Editing an antibody against a mycobacterial ferredoxin-type protein

The target is a 4Fe-4S ferredoxin-type domain-containing protein from an unclassified Mycobacterium.

Target sequence: MGVHGPFRLSVDRSKCEGHGMCEQVAPNLIRLNEDAEPVFDKGDLSSADRPMADAAVHCCPVAALSIYEVEKGETARDDAPLAHR

Starting antibody Fv, with VH and VL each numbered sequentially: VH: QVQLVQSGAEVKKPGASVKVSCRASGYTNGYSMTSWVRQAPGQGLEWMGWIVLMIARADYSQKLQGRVTMTTDTSTNTVYMELRTLQSDDTAVYYCARYIRDPDDPYGYYELYVWGQGTTVTVSS VL: DVVMTQSPLSLPVTLGQPASISCRSSQSLLTKKGIDFLNWFQQGPGQSPRRLIYKASDRDSGVPDRFSGSGSGTDFTLKISRVEAEDVGVYYCMQESKLPYTFGGGTKVEIK

Computed backbone of the complex, before any changes:
Amino acid sequence: MGVHGPFRLSVDRSKCEGHGMCEQVAPNLIRLNEDAEPVFDKGDLSSADRPMADAAVHCCPVAALSIYEVEKGETARDDAPLAHR
Amino acid sequence: QVQLVQSGAEVKKPGASVKVSCRASGYTNGYSMTSWVRQAPGQGLEWMGWIVLMIARADYSQKLQGRVTMTTDTSTNTVYMELRTLQSDDTAVYYCARYIRDPDDPYGYYELYVWGQGTTVTVSS
Amino acid sequence: DVVMTQSPLSLPVTLGQPASISCRSSQSLLTKKGIDFLNWFQQGPGQSPRRLIYKASDRDSGVPDRFSGSGSGTDFTLKISRVEAEDVGVYYCMQESKLPYTFGGGTKVEIK
């Protein structure tokens, strides 16, 4: 598995149950806000972040988190998921 | 089918340490949270903390903070719980428990909650 | 810490009769998403615990439908509609809404 450029976390808000396992496992990548919704303060993540991101994805009880790759240098767009905040 | 296999019973003196192992047999996802829970004789269950094997990240109950350390060996799919400065009230059965997603249960919340067989630790002078 | 209080401590039951176990939390377990992360476990004599119910009311795989969970917020109930001999043991509730995760004190179910 080579490095493909930056990646981001996203959440399917319709699946998310707000358990907080993702924040417990990966507090440097994921924070729950007051509405129990994941917030991804870092935006773009690097290969060094990948093990922690994988742990958060796999620990989610309802599989609401996912990882997607981003073109190098791209920024959030108007339709960017909450994962960019 | 996944099973959690724990190390054997131990007898310790006060002030000693104990290290209990918990190995997952079969194919498992090492990113799942493994909890440690203990049960003193005739008593209820007490949560001690958790660890995620693949990233070696752990969090401990405040009661045990400073005396407990959890570690991992990814090559053997094993987590360890070490409890230091043992006293008689640390006599208990120590369990590991892990959430595993059952591929045959599409409604699975963590899928399955699989428990090890338990490890009896006796602390006596 | 969230304190989980179970009642009764001991519950002798006649075979074929219903059983009801109460669990109360010192804080609401209900999240903003409307979910109570409350589990029920059974521990048979000499055995490891096993999960029966998660999210207050959802049965785990392989758990007979005579087991049901209900309740929300701070008050939860496990019911066994008709107790069978294999149902003896100690039942624990456990909350996963707030760290540290905490168990109730247990309810011992025995056949009269």

All structures and binding outcomes here are computed predictions, not measurements.

Problem: The first trial changes VH Y to V at position 31 and Y to L at 110, plus VL K to I at 33 and K to R at 55. VH Y31 lies against target P51, D54, A55 and H58, and VH Y110 against P61. The lysines form salt bridges with target E37 and E17, respectively. What happens to the favourability of binding?

Solution: It is predicted to fall sharply. The variant cannot be placed reliably on the target, so no contacts explain the drop.

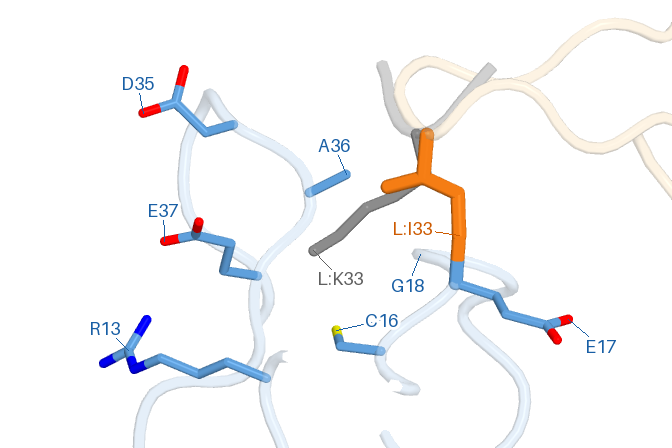
VL K to I at position 33 near target E17 and E37, with the old side chain gray, the new one orange and the target blue. These views use one predicted model apiece and draw its polar contacts as dashes; a bond that most other predictions lack is treated as absent in the text.

Problem: This trial changes VH Y to R at position 31, R to Y at 101, G to D at 108 and Y to L at 109. VH Y31 rests on the target helix around A55, VH R101 hydrogen-bonds to the backbone of target C60, and the other two sit by target P61. Is binding better or worse?

Solution: Far worse, in the prediction. Again no dependable complex emerges, and no single edit can be blamed.

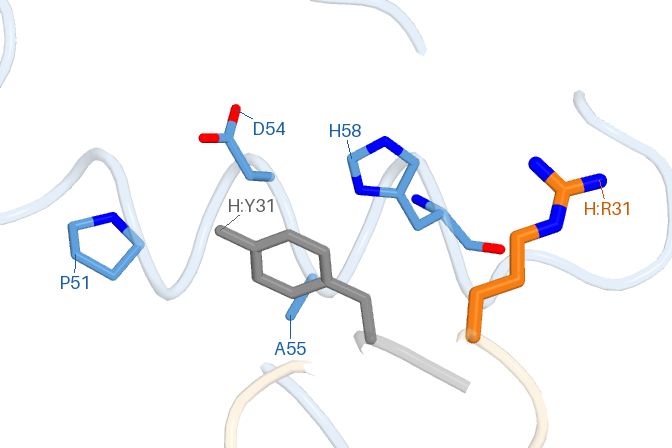
VH Y to R at position 31, with target P51, D54, A55 and H58.

Problem: The edit is VL T to N at position 31, where threonine only grazes target E17 and G18. On a budget reserved for improved binders, does it qualify?

Solution: It qualifies; predicted binding rises, and this becomes the baseline, the design that edits build on. VL N31 hydrogen-bonds to the backbone of target E17 and G18, and VL K33 gains contact with target C16, though VH loses some contact with target H58 and P61. The amide probably reaches backbone groups that the shorter threonine cannot.

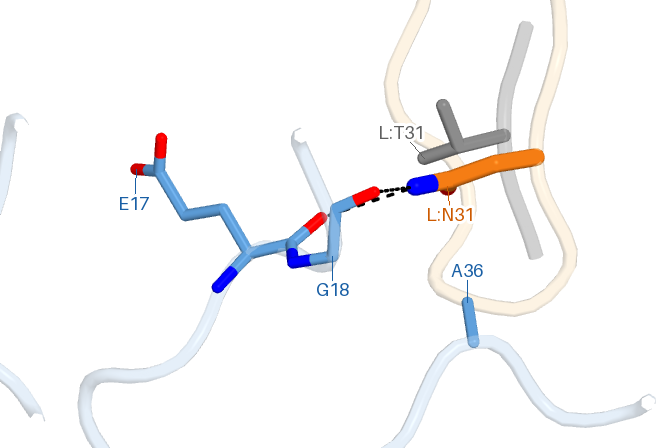
VL T to N at position 31, with target E17, G18 and A36.

Problem: Next come VH Y to L at position 99, P to N at 106 and Y to M at 110, with VL N to D at 31. VH Y99 touches target M21, VH P106 has no lasting contact, VH Y110 holds target P61, and VL N31 makes its backbone bonds. Does binding become more favourable?

Solution: No, predicted binding drops steeply. VH L99 and M110 lose hold of the target, VH N106 brushes target A83, and VL D31 loses the backbone bonds. Aspartate lacks asparagine's side-chain hydrogen-bond donor and may repel target E17, though the other edits could matter as much.

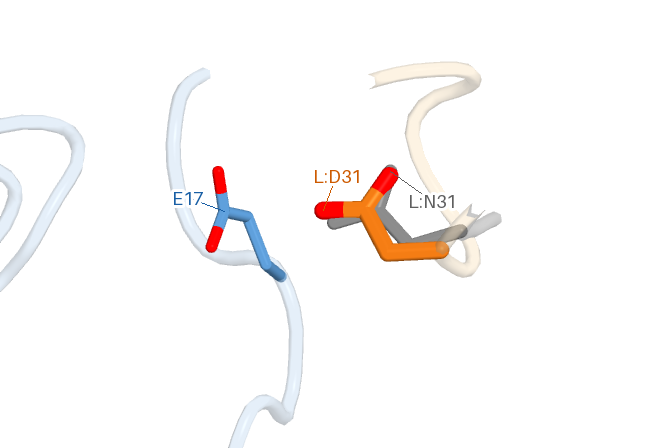
VL N to D at position 31 near target E17, with the old binder overlaid on the new pose.

Problem: This trial tests VH Y to N at position 31, removing a ring that covers target D54, A55 and H58. If we ordered it, should we expect better or worse binding?

Solution: Neither; the prediction is about the same, and the baseline stays. VH N31 still touches target A55 and H58, while VH N29 and S32 gain hydrogen bonds to that histidine. These may offset the lost ring.

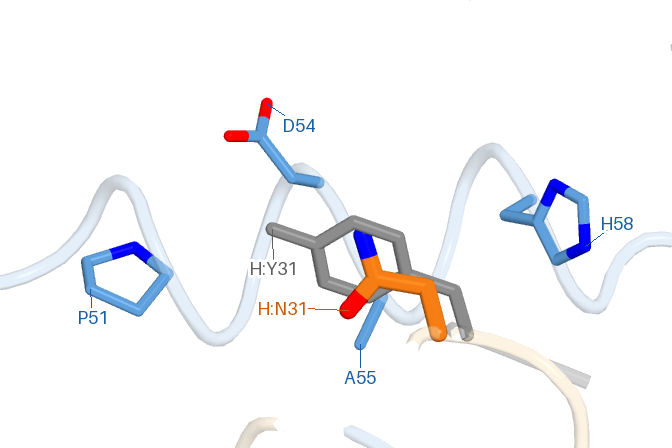
VH Y to N at position 31, with target D54, A55 and H58.

Problem: The edit is VL E to P at position 96, where glutamate hydrogen-bonds to target H19. Does it earn a place in the budget?

Solution: It doesn't; computed binding is flat, so the edit is set aside. The bond to target H19 goes, while the backbones of VL P96 and S97 bond to target Q24. This looks like an even trade.

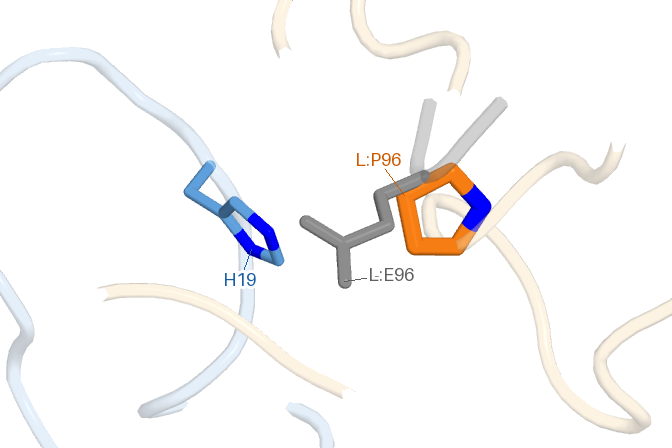
VL E to P at position 96, with target H19.

Problem: This trial pairs VH I to Y at position 55 with VL F to N at 37. The isoleucine sits against target P51 and A55, and the phenylalanine covers target E17, G18 and H19. How is binding affected?

Solution: It is predicted to become much less favourable, with no reliable placement. Tyrosine may crowd the helix, or asparagine may leave the loop uncovered.

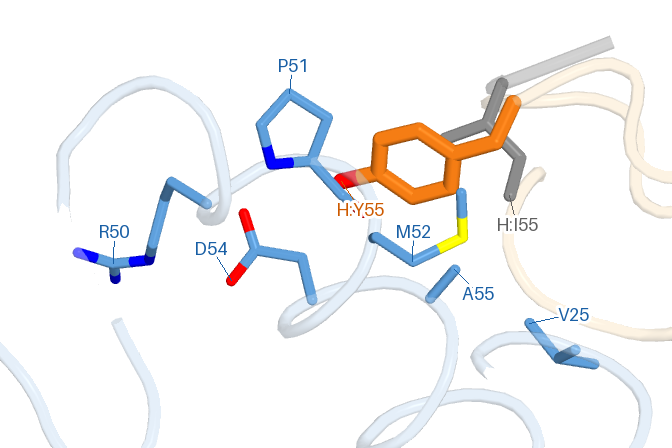
VH I to Y at position 55, overlaid on the earlier pose near target P51, M52 and A55.

Problem: The edit is VH Y to I at position 110. The tyrosine leans on target P61, and their backbones share a hydrogen bond. Does the variant bind better or worse than the baseline?

Solution: Worse; modelled binding drops. Isoleucine keeps both interactions, so the contacts do not explain the loss. Perhaps a flat ring fits here better than a branched side chain.

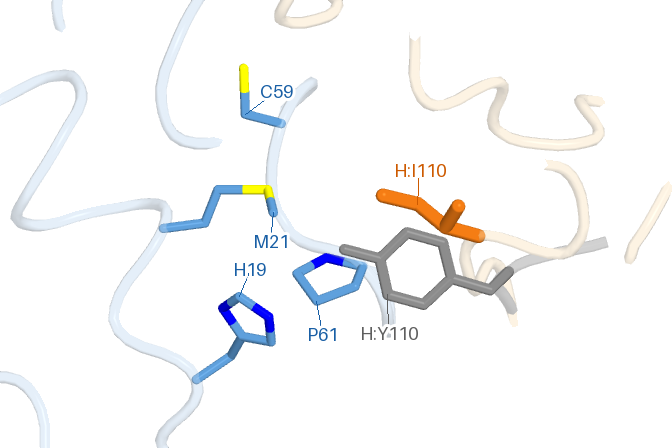
VH Y to I at position 110, with target H19, M21, C59 and P61.

Problem: Here VH changes R to M at position 57 and Y to K at 109. The arginine bonds to the backbone of target Q24 and V25 and touches V25, P27 and M52. The tyrosine touches target V62. Is the pair worth paying for?

Solution: No; predicted binding falls a long way. VH K109 still reaches target V62, but VH M57 keeps only target P27. Methionine cannot replace arginine's hydrogen-bond donors, a plausible cause that this pair does not isolate.

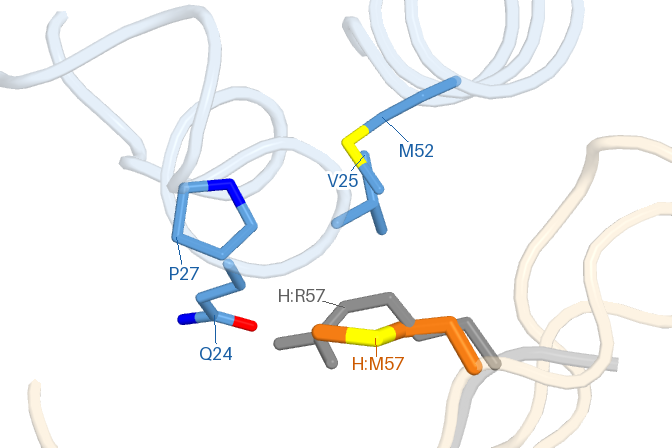
VH R to M at position 57, with target Q24, V25, P27 and M52.

Problem: This trial combines VH Y to N at position 31 with VL I to F at 35. The tyrosine covers target D54, A55 and H58, and the isoleucine touches target E17. What happens to the favourability of binding?

Solution: It goes up in the prediction, and both edits enter the baseline. VH N31 touches target A55 and hydrogen-bonds to H58, VL F35 lies against target E17, and VH Y110 gains a bond to the backbone of target C59. The asparagine edit alone is neutral, so phenylalanine seems to make the difference, by itself or in combination. Its ring may cover the glutamate's carbon chain more fully.

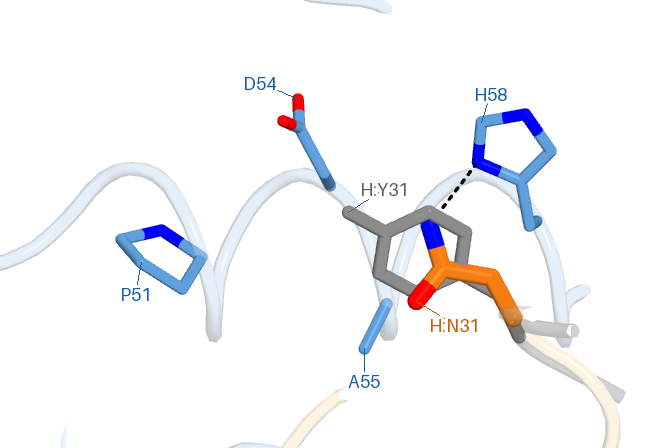
VH Y to N at position 31, beside target A55 and H58.

Problem: The edits are VH I to V at position 55, which touches target P51 and A55, and VL F to P at 37, which spans target E17 to H19. Would this be a better or worse binder to order?

Solution: Far worse, by prediction, and its position on the target is uncertain. Both edits remove packing surface, and proline may also distort the antibody's backbone.

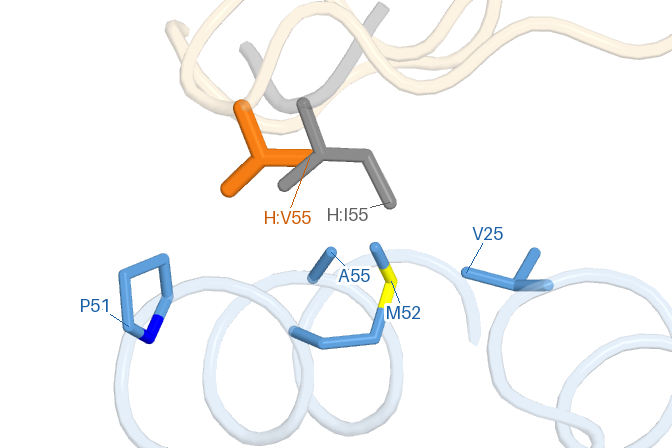
VH I to V at position 55, with target V25, P51, M52 and A55.

Problem: This trial changes VH R to F at position 57, plus VL F to R at 35, F to S at 37 and E to H at 96. The arginine bonds to the backbone of target Q24 and V25, the rings together cover target E17 to H19, and the glutamate bonds to target H19. Does the set qualify as an improvement?

Solution: It doesn't; computed binding plunges, leaving no trustworthy complex to inspect. Removing backbone bonds and aromatic packing together may cost too much.

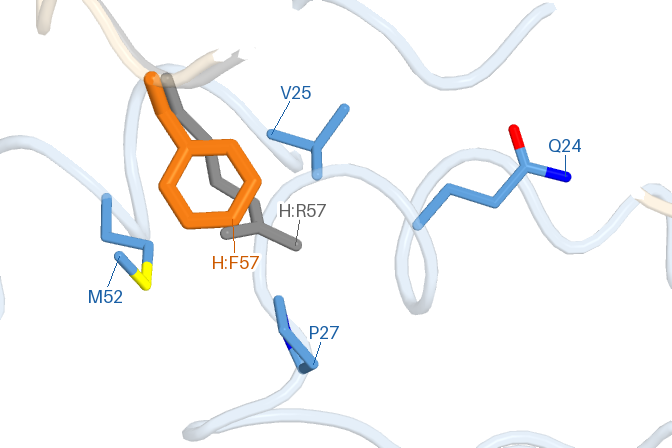
VH R to F at position 57, overlaid on the earlier pose near target Q24, V25 and P27.

Problem: The edit is VH Y to T at position 107, where tyrosine touches target A63. How does binding respond?

Solution: Predicted binding is essentially unaffected, and the baseline stays. Threonine makes no lasting contact, while VH I55 picks up target M52. The ring's contact appears dispensable.

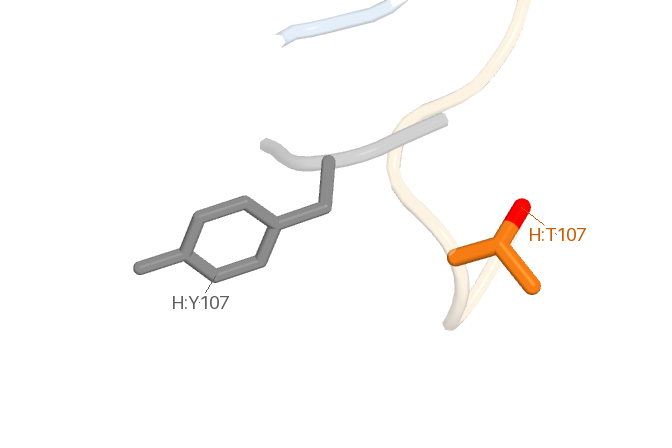
VH Y to T at position 107, with the old binder overlaid on the new pose and no target residue close enough to draw.

Problem: Next come VH S to D at position 32 and Y to P at 99, with VL E to P at 96 and Y to W at 101. In that order, the old residues graze target C59, touch M21, bond to H19 and bond to Q24. Is binding better or worse?

Solution: Better; predicted binding improves, and all four join the baseline. VH D32 hydrogen-bonds to target H58. VH P99 leaves target M21, but VL W101 now meets that methionine while keeping the bond to target Q24. VL P96 touches target H19 and bonds through its backbone to Q24. VH Y110 and E111 gain bonds to target E17 and H19, respectively, although some other VH contacts lapse. Tryptophan may take over the packing role of VH Y99, but credit belongs to the group.

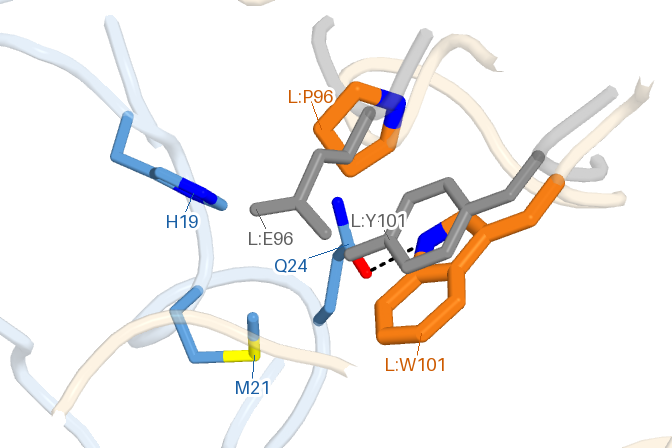
VL Y to W at position 101 and E to P at position 96, with target H19, M21 and Q24.

Problem: This trial changes VH D to E at position 59 and Y to T at 107. Neither old residue has a persistent target contact in the baseline. Does the pair merit the budget?

Solution: It does; modelled binding rises, and both edits are kept. The longer VH E59 just brushes target Q24, and VH T107 stays clear. VH I55 and R57 gain contact with target M52, while VH R57 leaves target P27 and VL K32 loses a salt bridge to target D35. These shifts do not clearly explain the gain.

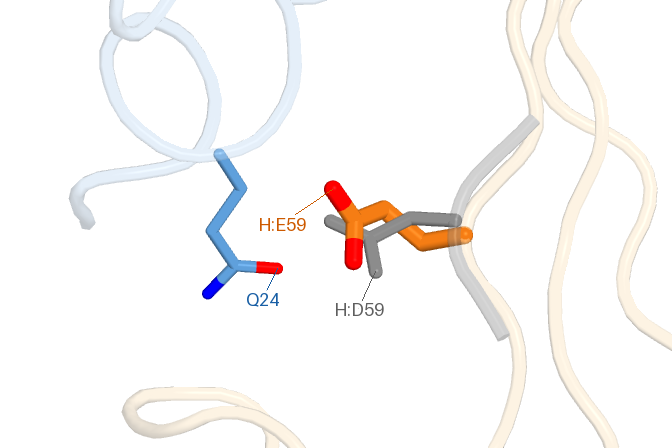
VH D to E at position 59, with target Q24.

Problem: The edits are VH E to F at position 59, plus VL K to R at 33, F to L at 35 and W to I at 101. The glutamate brushes target Q24, the lysine pairs with target E37, the phenylalanine covers target E17, and the tryptophan holds target M21 and Q24. Does binding become more favourable?

Solution: No, it is predicted to fall sharply, and the baseline stays. VH F59 only skims the target, and VL L35 still touches target E17. VL R33 bonds to the backbone of target C16 and A36 but lacks the salt bridge, and VL I101 loses both partners. Those losses probably contribute.

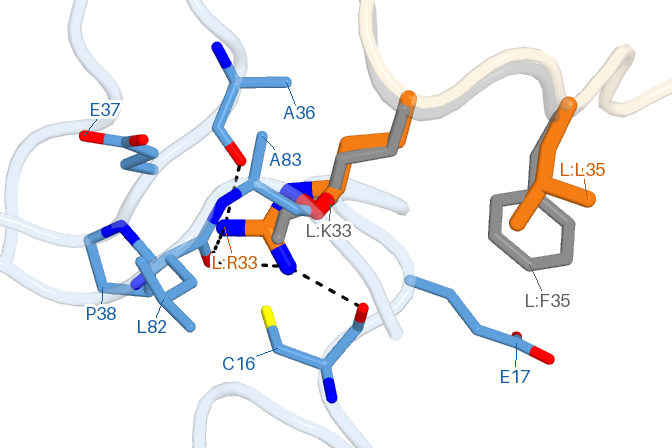
VL K to R at position 33 and F to L at position 35, with target C16, E17, A36 and E37.

The best design comes from the fifteenth trial: VH: QVQLVQSGAEVKKPGASVKVSCRASGYTNGNDMTSWVRQAPGQGLEWMGWIVLMIARAEYSQKLQGRVTMTTDTSTNTVYMELRTLQSDDTAVYYCARPIRDPDDPTGYYELYVWGQGTTVTVSS VL: DVVMTQSPLSLPVTLGQPASISCRSSQSLLNKKGFDFLNWFQQGPGQSPRRLIYKASDRDSGVPDRFSGSGSGTDFTLKISRVEAEDVGVYYCMQPSKLPWTFGGGTKVEIK

It carries the new residues VH N31, D32, E59, P99 and T107, and VL N31, F35, P96 and W101. It is predicted to bind far better than the start, with a confidently modelled interface.

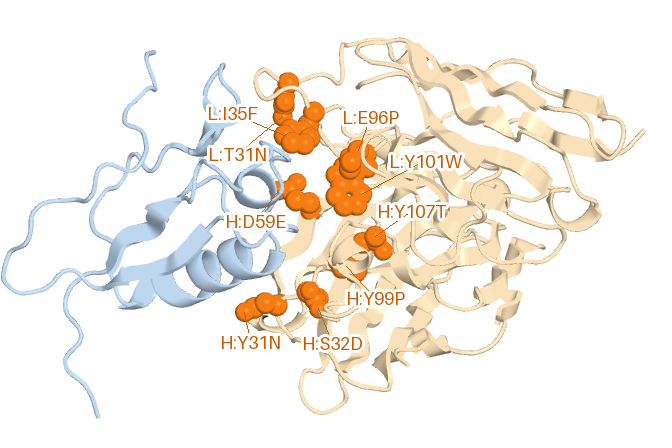
The final complex, with the target pale blue, the binder pale orange and side chains that differ from the start as orange spheres.

So what does this target want? Along its E17 to H19 loop, the predictions favour a neutral amide at VL 31 to bond with the backbone, and aromatic rings at VL 35, VL 37 and VH 110, the last also meeting target P61. Lysines at VL 33 and 55 complement the negative charges of target E37 and E17.

At the target's M21 to V25 helix, they favour tryptophans at VL 101 and VH 50 for packing, and arginine at VH 57 for backbone bonds. Target H58 is met by small polar residues at VH 31 and 32 and by VH R101, while VH I55 supplies a hydrophobic partner for target P51, M52 and A55.

The predictions argue against isoleucine at VH 110. They also discourage an acid at VL 31 and replacing VL K33, VL F37, VH I55 or VH R57, though those warnings rest on combined edits.